A nanobody against the ribonuclease P protein component from Lentisphaerota

This site poses a mixed chemical problem. Hydrophobic side chains on the target's strands lie among several arginines and an exposed glutamate, so a binder has to cover a greasy surface while accommodating the charges around it. The structures and binding effects below are computed, not measured, and may be mistaken.

Target: MGRDPVQFGKATLKKEEKLCLHSEFDYVRCSGREFPGRLMLMVVAESPNPSGGIPRFGVICSRRFSGKAVIRNRARRLIKESFRLIKNNIRPCNVLFITRKALLGKKLLDVQKEMMYLLAKANFWIKND

Starting nanobody: QVQLQESGGGLVQAGGSLRLSCAASRSISGFFEMNWYRQPPGMQRELVATIWNGGTTEYADSVKGRFTISRDRARNTVYLQMNSLKPEDTGVYYCNAVEYDVIGDREDEYWGQGTQVTVSS

Here is the predicted structure of the unmutated complex.
């Protein structure tokens, strides 16, 4: 049981690993399965790429989470960093993370642990550490 | 612009039931979440129930087991079935819908005008 975030393999985050278009977000919203956690809601869909693709992610951090942009940007960075550290153990997918109030004040390890749990629950986690 | 219109409120005796409806002026499939809030007399508005686009629901502890949020996408309507009502459930009930624009770092939030629910002892 580690107290620090765990990095799985090569962790450079590439541009193509982020969802960038409204249509990509709409695809996940319409086709995805929802997995609510304490810190975040995860919505995950199979990759639309016929060749299997790669895991790709997006973050929704609304003003309902916090009215302060600095706090929202920190939360987005925590989600991004968590994904970056574990992405090599994620099967191809398109996934959205929506921040929830309980994420306020949490640390990278907390976010990473829940993200791994939710991905495993959704059958998108690759167990070979 | 989206309009939300609540209906189904009224006066009911404790232990009774009411079903609230929230009709949207356009497809509810575009909203990432829809919510019911309530405002008790002299108090702040509080979240009661949530239904996410995929159908997952969550409830405030005070209403779990008694209230059920549901929807009918064909009618663009969200419902709140309220059973075993208590005087503490008295308040104005508001329908709320949220769209997210992650690219623009923006959210659009829509509110209905509310429907009064009064639970007498």
């Amino acid at each position: 049981m580690g107290r620090d975030p765990v990095q799985f393999g090569k962790a450079t985050l590439k541009k193509e690993e982020k969802l960038c278009l409204h249509s990509e977000f709409d695809y996940v919203r319409c086709s995805g399965r929802e997995f609510p956690g304490r810190l975040m809601l995860m919505v995950v869909a199979e990759s639309p790429n016929p060749s299997g693709g790669i895991p790709r992610f997006g973050v929704i951090c609304s003003r309902r989470f916090s009215g302060k942009a600095v706090i929202r940007n920190r939360a987005r960075r925590l989600i991004k960093e968590s994904f970056r550290l574990i992405k090599n153990n994620i099967r191809p997918c398109n996934v959205l993370f929506i921040t929830r109030k309980a994420l306020l004040g949490k640390k990278l390890l907390d976010v990473q642990k829940e993200m791994m749990y939710l991905l495993a629950k959704a059958n998108f986690w690759i167990k070979n550490d | 612009q989206v309009q939300l219109q609540e209906s189904g409120g009224g006066l009911v005796q404790a232990g009774g039931s009411l079903r609230l409806s929230c009709a949207a002026s356009r497809s509810i499939s575009g909203f990432f979440e829809m919510n019911w809030y309530r405002q008790p007399p002299g108090m702040q508005r509080e979240l009661v129930a949530t239904i996410w686009n995929g159908g997952t629901t969550e409830y405030a502890d005070s209403v779990k087991g008694r209230f059920t949020i549901s929807r009918d996408r064909a009618r663009n309507t969200v419902y709140l079935q309220m059973n075993s009502l208590k005087p503490e459930d008295t308040g104005v009930y508001y329908c709320n819908a949220v769209e997210y624009d992650v690219i623009g770092d923006r959210e659009d939030e829509y509110w209905g005008q509310g429907t009064q629910v009064t639970v007498s002892s």

Numbering runs sequentially along each chain and follows no antibody scheme. Every replacement is in the nanobody and is made on the best design so far.

1. With p.Thr56Trp in CDR2 and p.Tyr100Trp in CDR3, the predicted hold on the target is far looser than the starting design's. Thr56 hydrogen-bonds to target Glu34 and rests against target Pro36, while Tyr100 lies on target Ile60 and Ser62. The variant cannot be placed reliably. Either indole might be too bulky, but their effects cannot be separated.

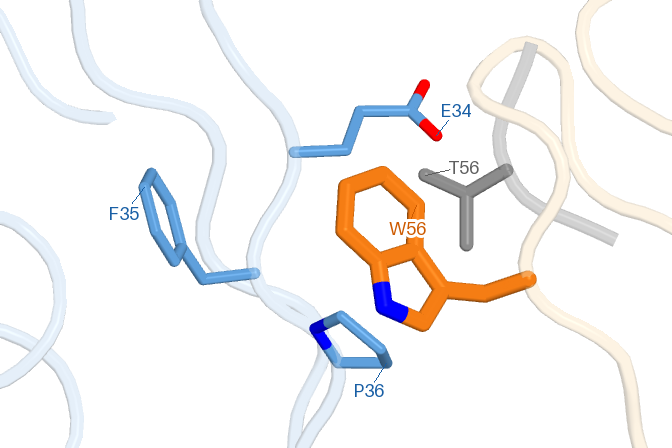
The p.Thr56Trp replacement beside target Glu34 and Pro36, with the old side chain gray, the new one orange and target residues blue. These views use one predicted model apiece and draw its polar contacts as dashes; the discussion ignores those that don't recur across predictions.

2. The p.Ile103Arg variant is predicted to be the weaker binder. Ile103, in CDR3, sits against target Cys20, Leu21 and His22, and no dependable pose emerges with arginine. A charged side chain plausibly suits this largely nonpolar patch poorly.

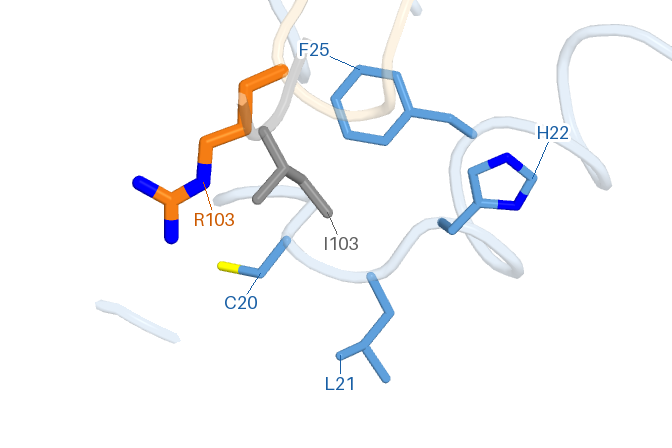
The p.Ile103Arg replacement near target Cys20, Leu21, His22 and Phe25.

3. When p.Asn53Lys is applied in CDR2, predicted binding stays about the same. Lysine keeps the backbone hydrogen bond to target Glu34 but gives up asparagine's contact with target Arg29. In CDR1, Ser29 loses its bond to that arginine, and Phe32 trades target Ile60 and Leu96 for Leu41. The starting design stays.

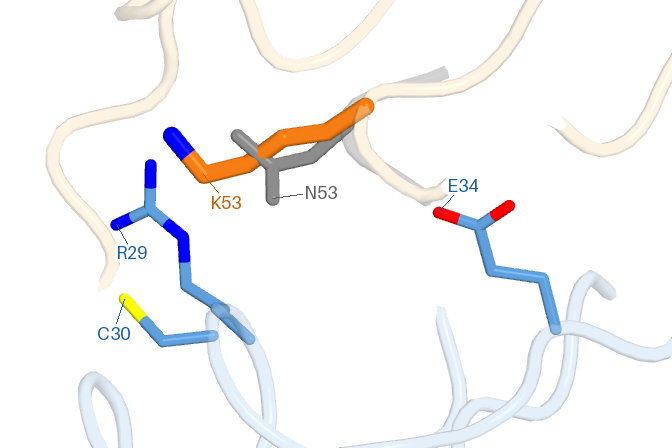
The p.Asn53Lys replacement near target Arg29, Cys30 and Glu34.

4. Predicted binding with p.Ser29Phe holds roughly steady. This CDR1 residue bonds to target Arg29 through its backbone, which phenylalanine can do equally well. The ring also touches target Cys30, without evident benefit, and the replacement is not kept.

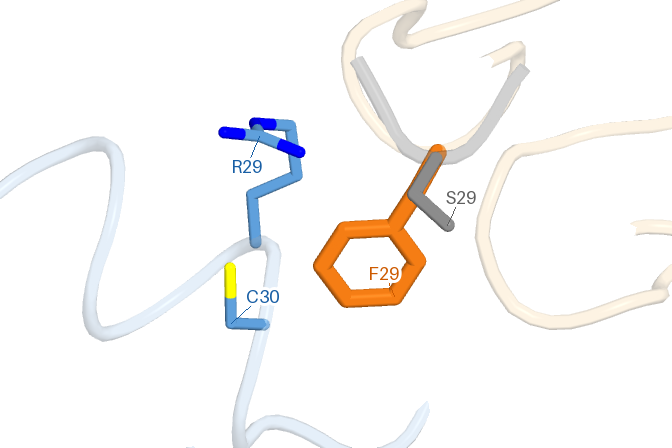
The p.Ser29Phe replacement beside target Arg29 and Cys30.

5. Together, p.Gly54Lys in CDR2 and p.Asp105Glu in CDR3 are predicted to be detrimental. Originally, the Gly54 backbone bonds to target Glu34 and Asp105 forms a salt bridge with target Arg76. The variant's pose is uncertain. Lysine might crowd the loop, or the longer acid might fit the bridge badly.

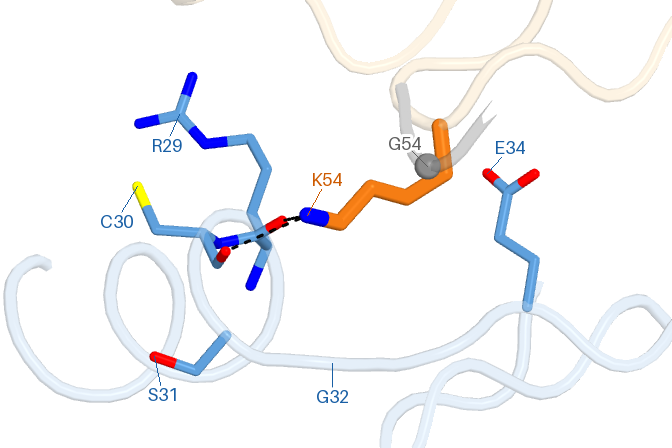
The p.Gly54Lys replacement near target Arg29, Cys30 and Glu34.

6. With p.Thr56Ala, the modelled hold on the target is much looser. Alanine lacks the hydroxyl that bonds to target Glu34 and offers less surface to target Pro36, and no reliable pose is found. This single change suggests that threonine's small, polar, branched side chain is an anchor.

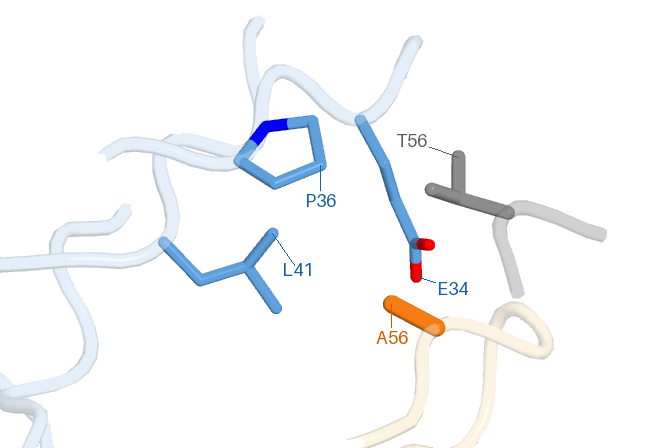
The p.Thr56Ala replacement near target Glu34, Pro36 and Leu41.

7. The p.Phe32Tyr variant is predicted to bind neither more strongly nor more weakly. Phe32 touches target Arg29, Ile60, Leu96 and Ile98, while tyrosine keeps only Arg29 and Ile60. Retaining an aromatic ring seems sufficient, but with no gain, phenylalanine stays.

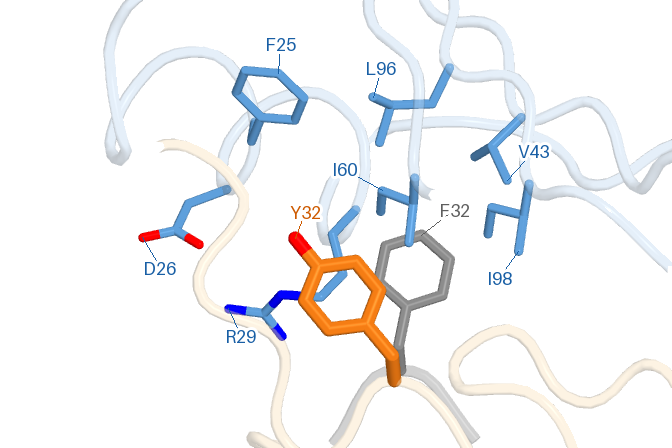
The p.Phe32Tyr replacement among target Arg29, Ile60, Leu96 and Ile98.

8. When p.Phe32Tyr and p.Asp105Asn are applied together, predicted binding weakens. The pose is too uncertain to read new contacts. Since tyrosine alone is tolerated, suspicion falls on removing the charge that pairs with target Arg76, although asparagine is not tested by itself.

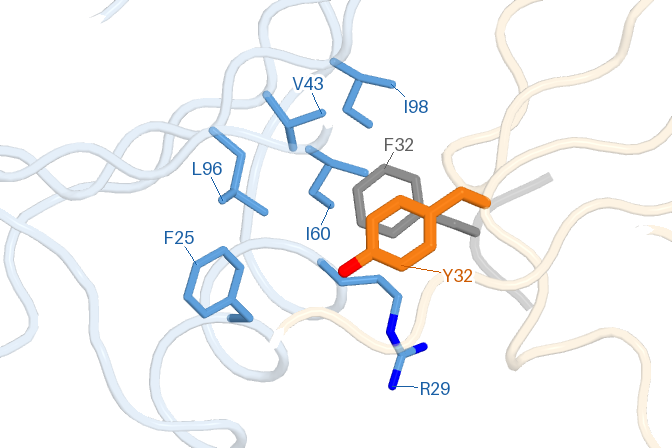
The p.Phe32Tyr replacement near target Phe25, Arg29, Ile60 and Ile98.

9. Predicted binding with p.Glu99Asp improves. Neither acid at this CDR3 position touches the target consistently in this comparison, so contacts do not explain the gain. The shorter side chain may influence how the loop sits. This becomes the best design so far.

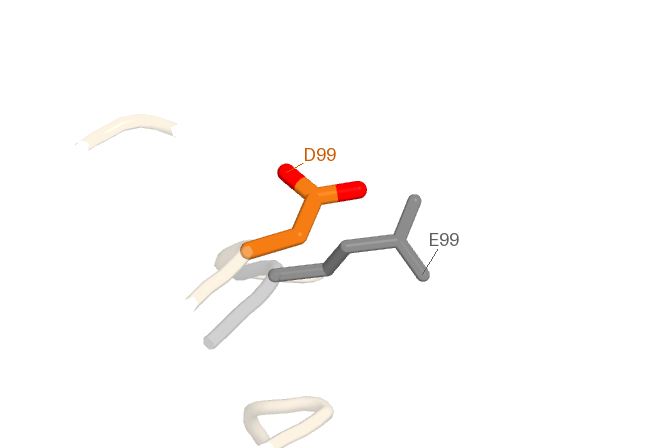
The p.Glu99Asp replacement, with no target residue close enough to draw.

10. The p.Val98Trp replacement in CDR3 is predicted to be beneficial, and is carried forward. Valine touches target Arg64, while tryptophan reaches Ser62 as well. A broad indole makes a good surface for arginine to lie against, which may explain the gain. Elsewhere, nanobody Trp52, Asp101 and Ile103 pick up target Pro36, His22 and Phe25 respectively, while nanobody Tyr37 and Asn53 lose their hydrogen bonds.

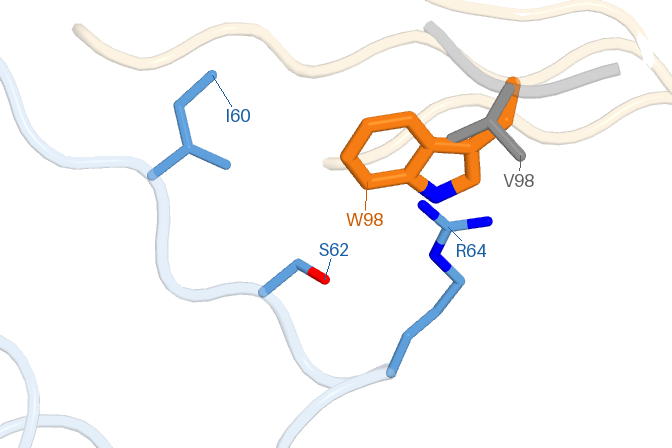
The p.Val98Trp replacement near target Ile60, Ser62 and Arg64.

11. With p.Ser29Asp and p.Phe32Ser, the predicted hold is far looser than that of the best design so far. Ser29 only grazes target Arg29 by now, and aspartate finds no lasting partner. Ser32 merely brushes that arginine, abandoning target Ile60, Leu96 and Ile98, and nanobody Trp52 slips off target Glu34 and Pro36. Losing the ring is a plausible cause, though neither change is isolated.

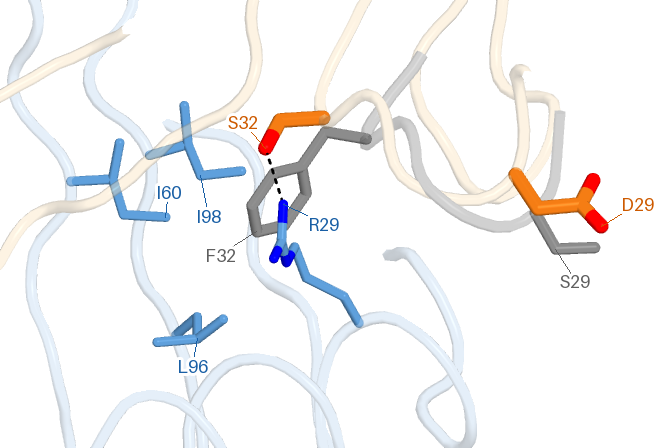
The p.Phe32Ser and p.Ser29Asp replacements near target Arg29, Ile60, Leu96 and Ile98.

12. The p.Arg106Lys variant is modelled as the weaker binder. Neither side chain at this CDR3 position makes steady contact with the target, and nanobody Asn53 even regains its backbone bond to target Glu34. The contacts leave the loss unexplained.

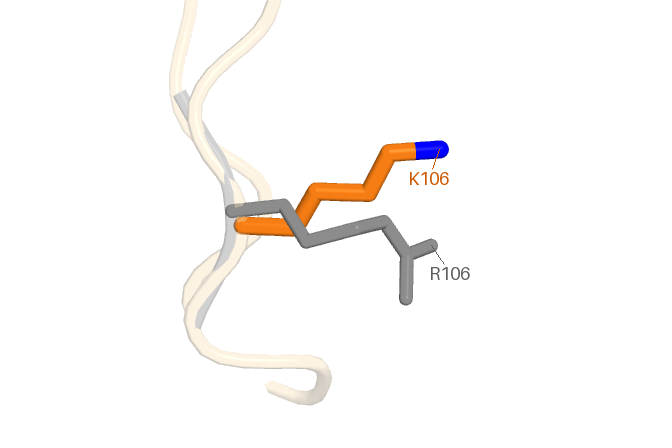
The p.Arg106Lys replacement, with no target residue within drawing range.

13. When p.Ser29Phe and p.Asn53Lys are applied together, predicted binding strengthens, and both are kept. Phe29 has no stable target contact. Lys53 retains asparagine's contact with target Arg29, despite their like charges, and adds target Cys30, perhaps through its hydrocarbon stem. Nanobody Phe32 again shifts toward target Leu41. Each replacement was neutral on the starting design, so the gain may depend on their pairing or on the CDR3 changes adopted since.

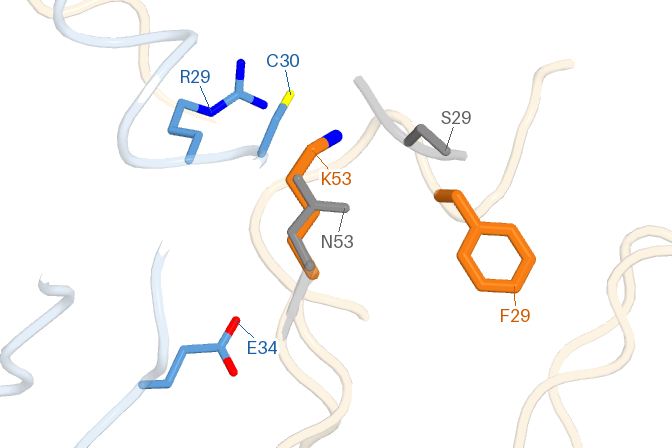
The p.Asn53Lys and p.Ser29Phe replacements near target Arg29, Cys30 and Glu34.

14. Predicted binding with p.Gly104Arg in CDR3 improves, and arginine is retained. Neither residue engages the target steadily. Nanobody Glu107 gains a hydrogen bond to the backbone of target Arg64, while Asp101 and Ile103 let go of target His22 and Phe25 respectively. The effect may be indirect, since replacing glycine restricts a loop's flexibility.

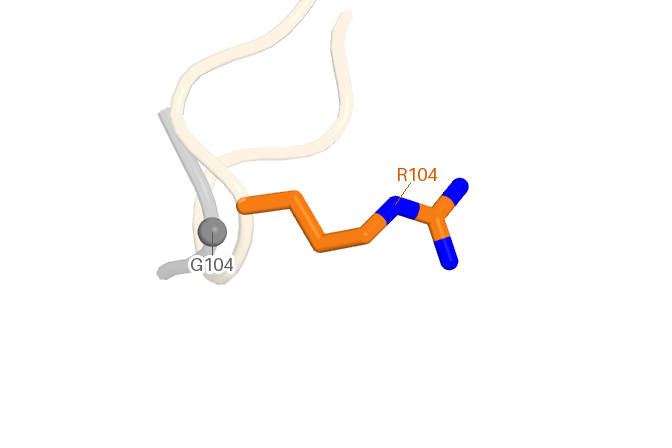
The p.Gly104Arg replacement, with no target residue near enough to show.

15. The p.Phe32Pro replacement is predicted to be strongly detrimental. Phenylalanine now covers target Leu41, Val43 and Ile98, whereas proline only skims target Arg29. Nanobody Thr56 also loses hydrogen bonds to target Glu34. Proline probably leaves the hydrophobic patch uncovered, and it may distort CDR1 too.

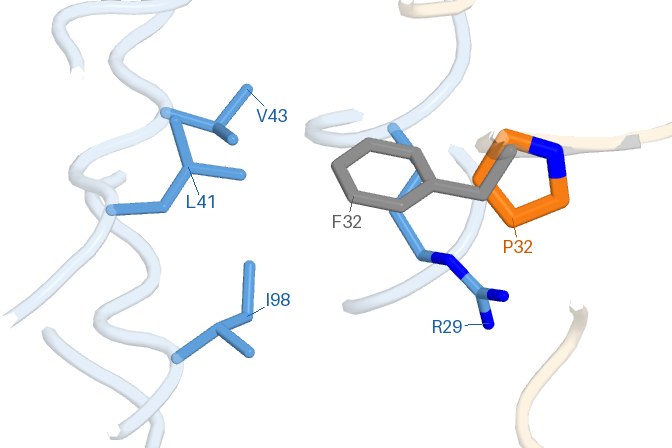
The p.Phe32Pro replacement near target Arg29, Leu41, Val43 and Ile98.

16. With p.Gly54Tyr, the computed hold on the target is much looser. Tyrosine keeps glycine's backbone bond to target Glu34, adds bonds to the backbone of target Val28, Arg29 and Cys30, and reaches target Val43. However, nanobody Lys53 loses target Cys30, Thr56 loses its bond to the target's Glu34 backbone, and Glu107 loses target Ser62. The ring seems to make its contacts by displacing more useful ones.

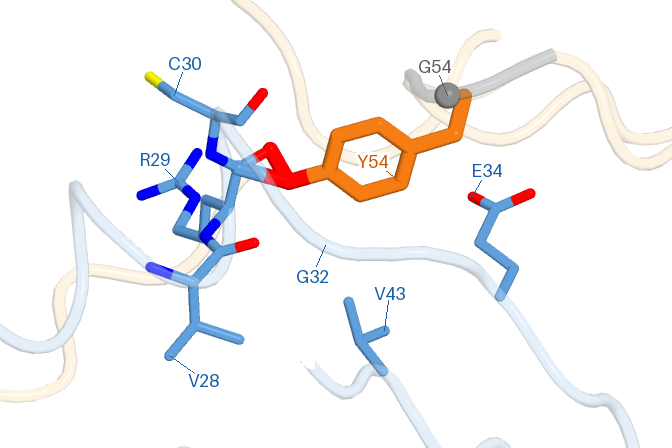
The p.Gly54Tyr replacement among target Val28, Arg29, Cys30, Glu34 and Val43.

17. The p.Ile103Tyr variant is predicted to bind about as well as the best design so far. Both side chains rest on target His22, so the position appears to accept either large, uncharged residue. Isoleucine stays.

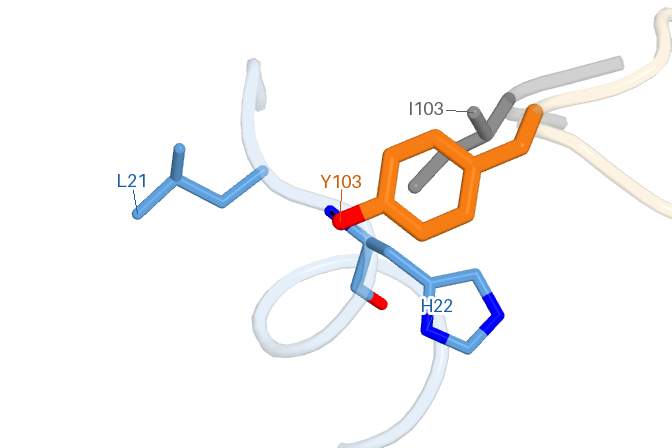
The p.Ile103Tyr replacement beside target Leu21 and His22.

The best design overall is design 14, carrying p.Ser29Phe, p.Asn53Lys, p.Val98Trp, p.Glu99Asp and p.Gly104Arg. It is predicted to bind far better than the starting nanobody, with a confidently modelled interface. In that model, nanobody Asp99 forms a salt bridge with target Arg29, while the bridge from Asp105 to target Arg76 no longer appears.

Final nanobody: QVQLQESGGGLVQAGGSLRLSCAASRSIFGFFEMNWYRQPPGMQRELVATIWKGGTTEYADSVKGRFTISRDRARNTVYLQMNSLKPEDTGVYYCNAWDYDVIRDREDEYWGQGTQVTVSS

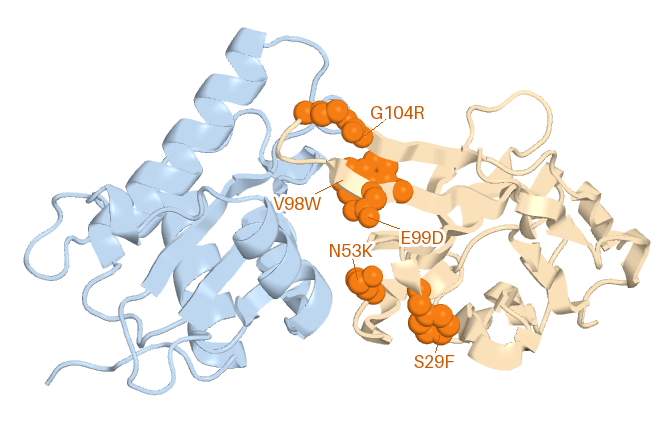
The final complex, with the target pale blue, the nanobody pale orange and side chains that differ from the start as orange spheres.

So what does this target want? The predictions favor an aromatic ring at nanobody position 32 over the target's hydrophobic strands, with glycine at 54 and threonine at 56 against target Glu34. In CDR3 they favor tryptophan at 98 against target Arg64, aspartate at 99, a large uncharged residue at 103, and arginines at 104 and 106, whose roles seem indirect. Phe29 and Lys53 are favored as a pair on this background.

The final model also uses nanobody Trp52, Tyr100 and Val102 for packing, Glu107 for hydrogen bonds, and Glu33 and Glu58 to pair with target Arg64 and Arg100, though none is tested alone. The predictions argue against removing the ring at 32, adding bulk at 54, trimming Thr56 or placing arginine at 103.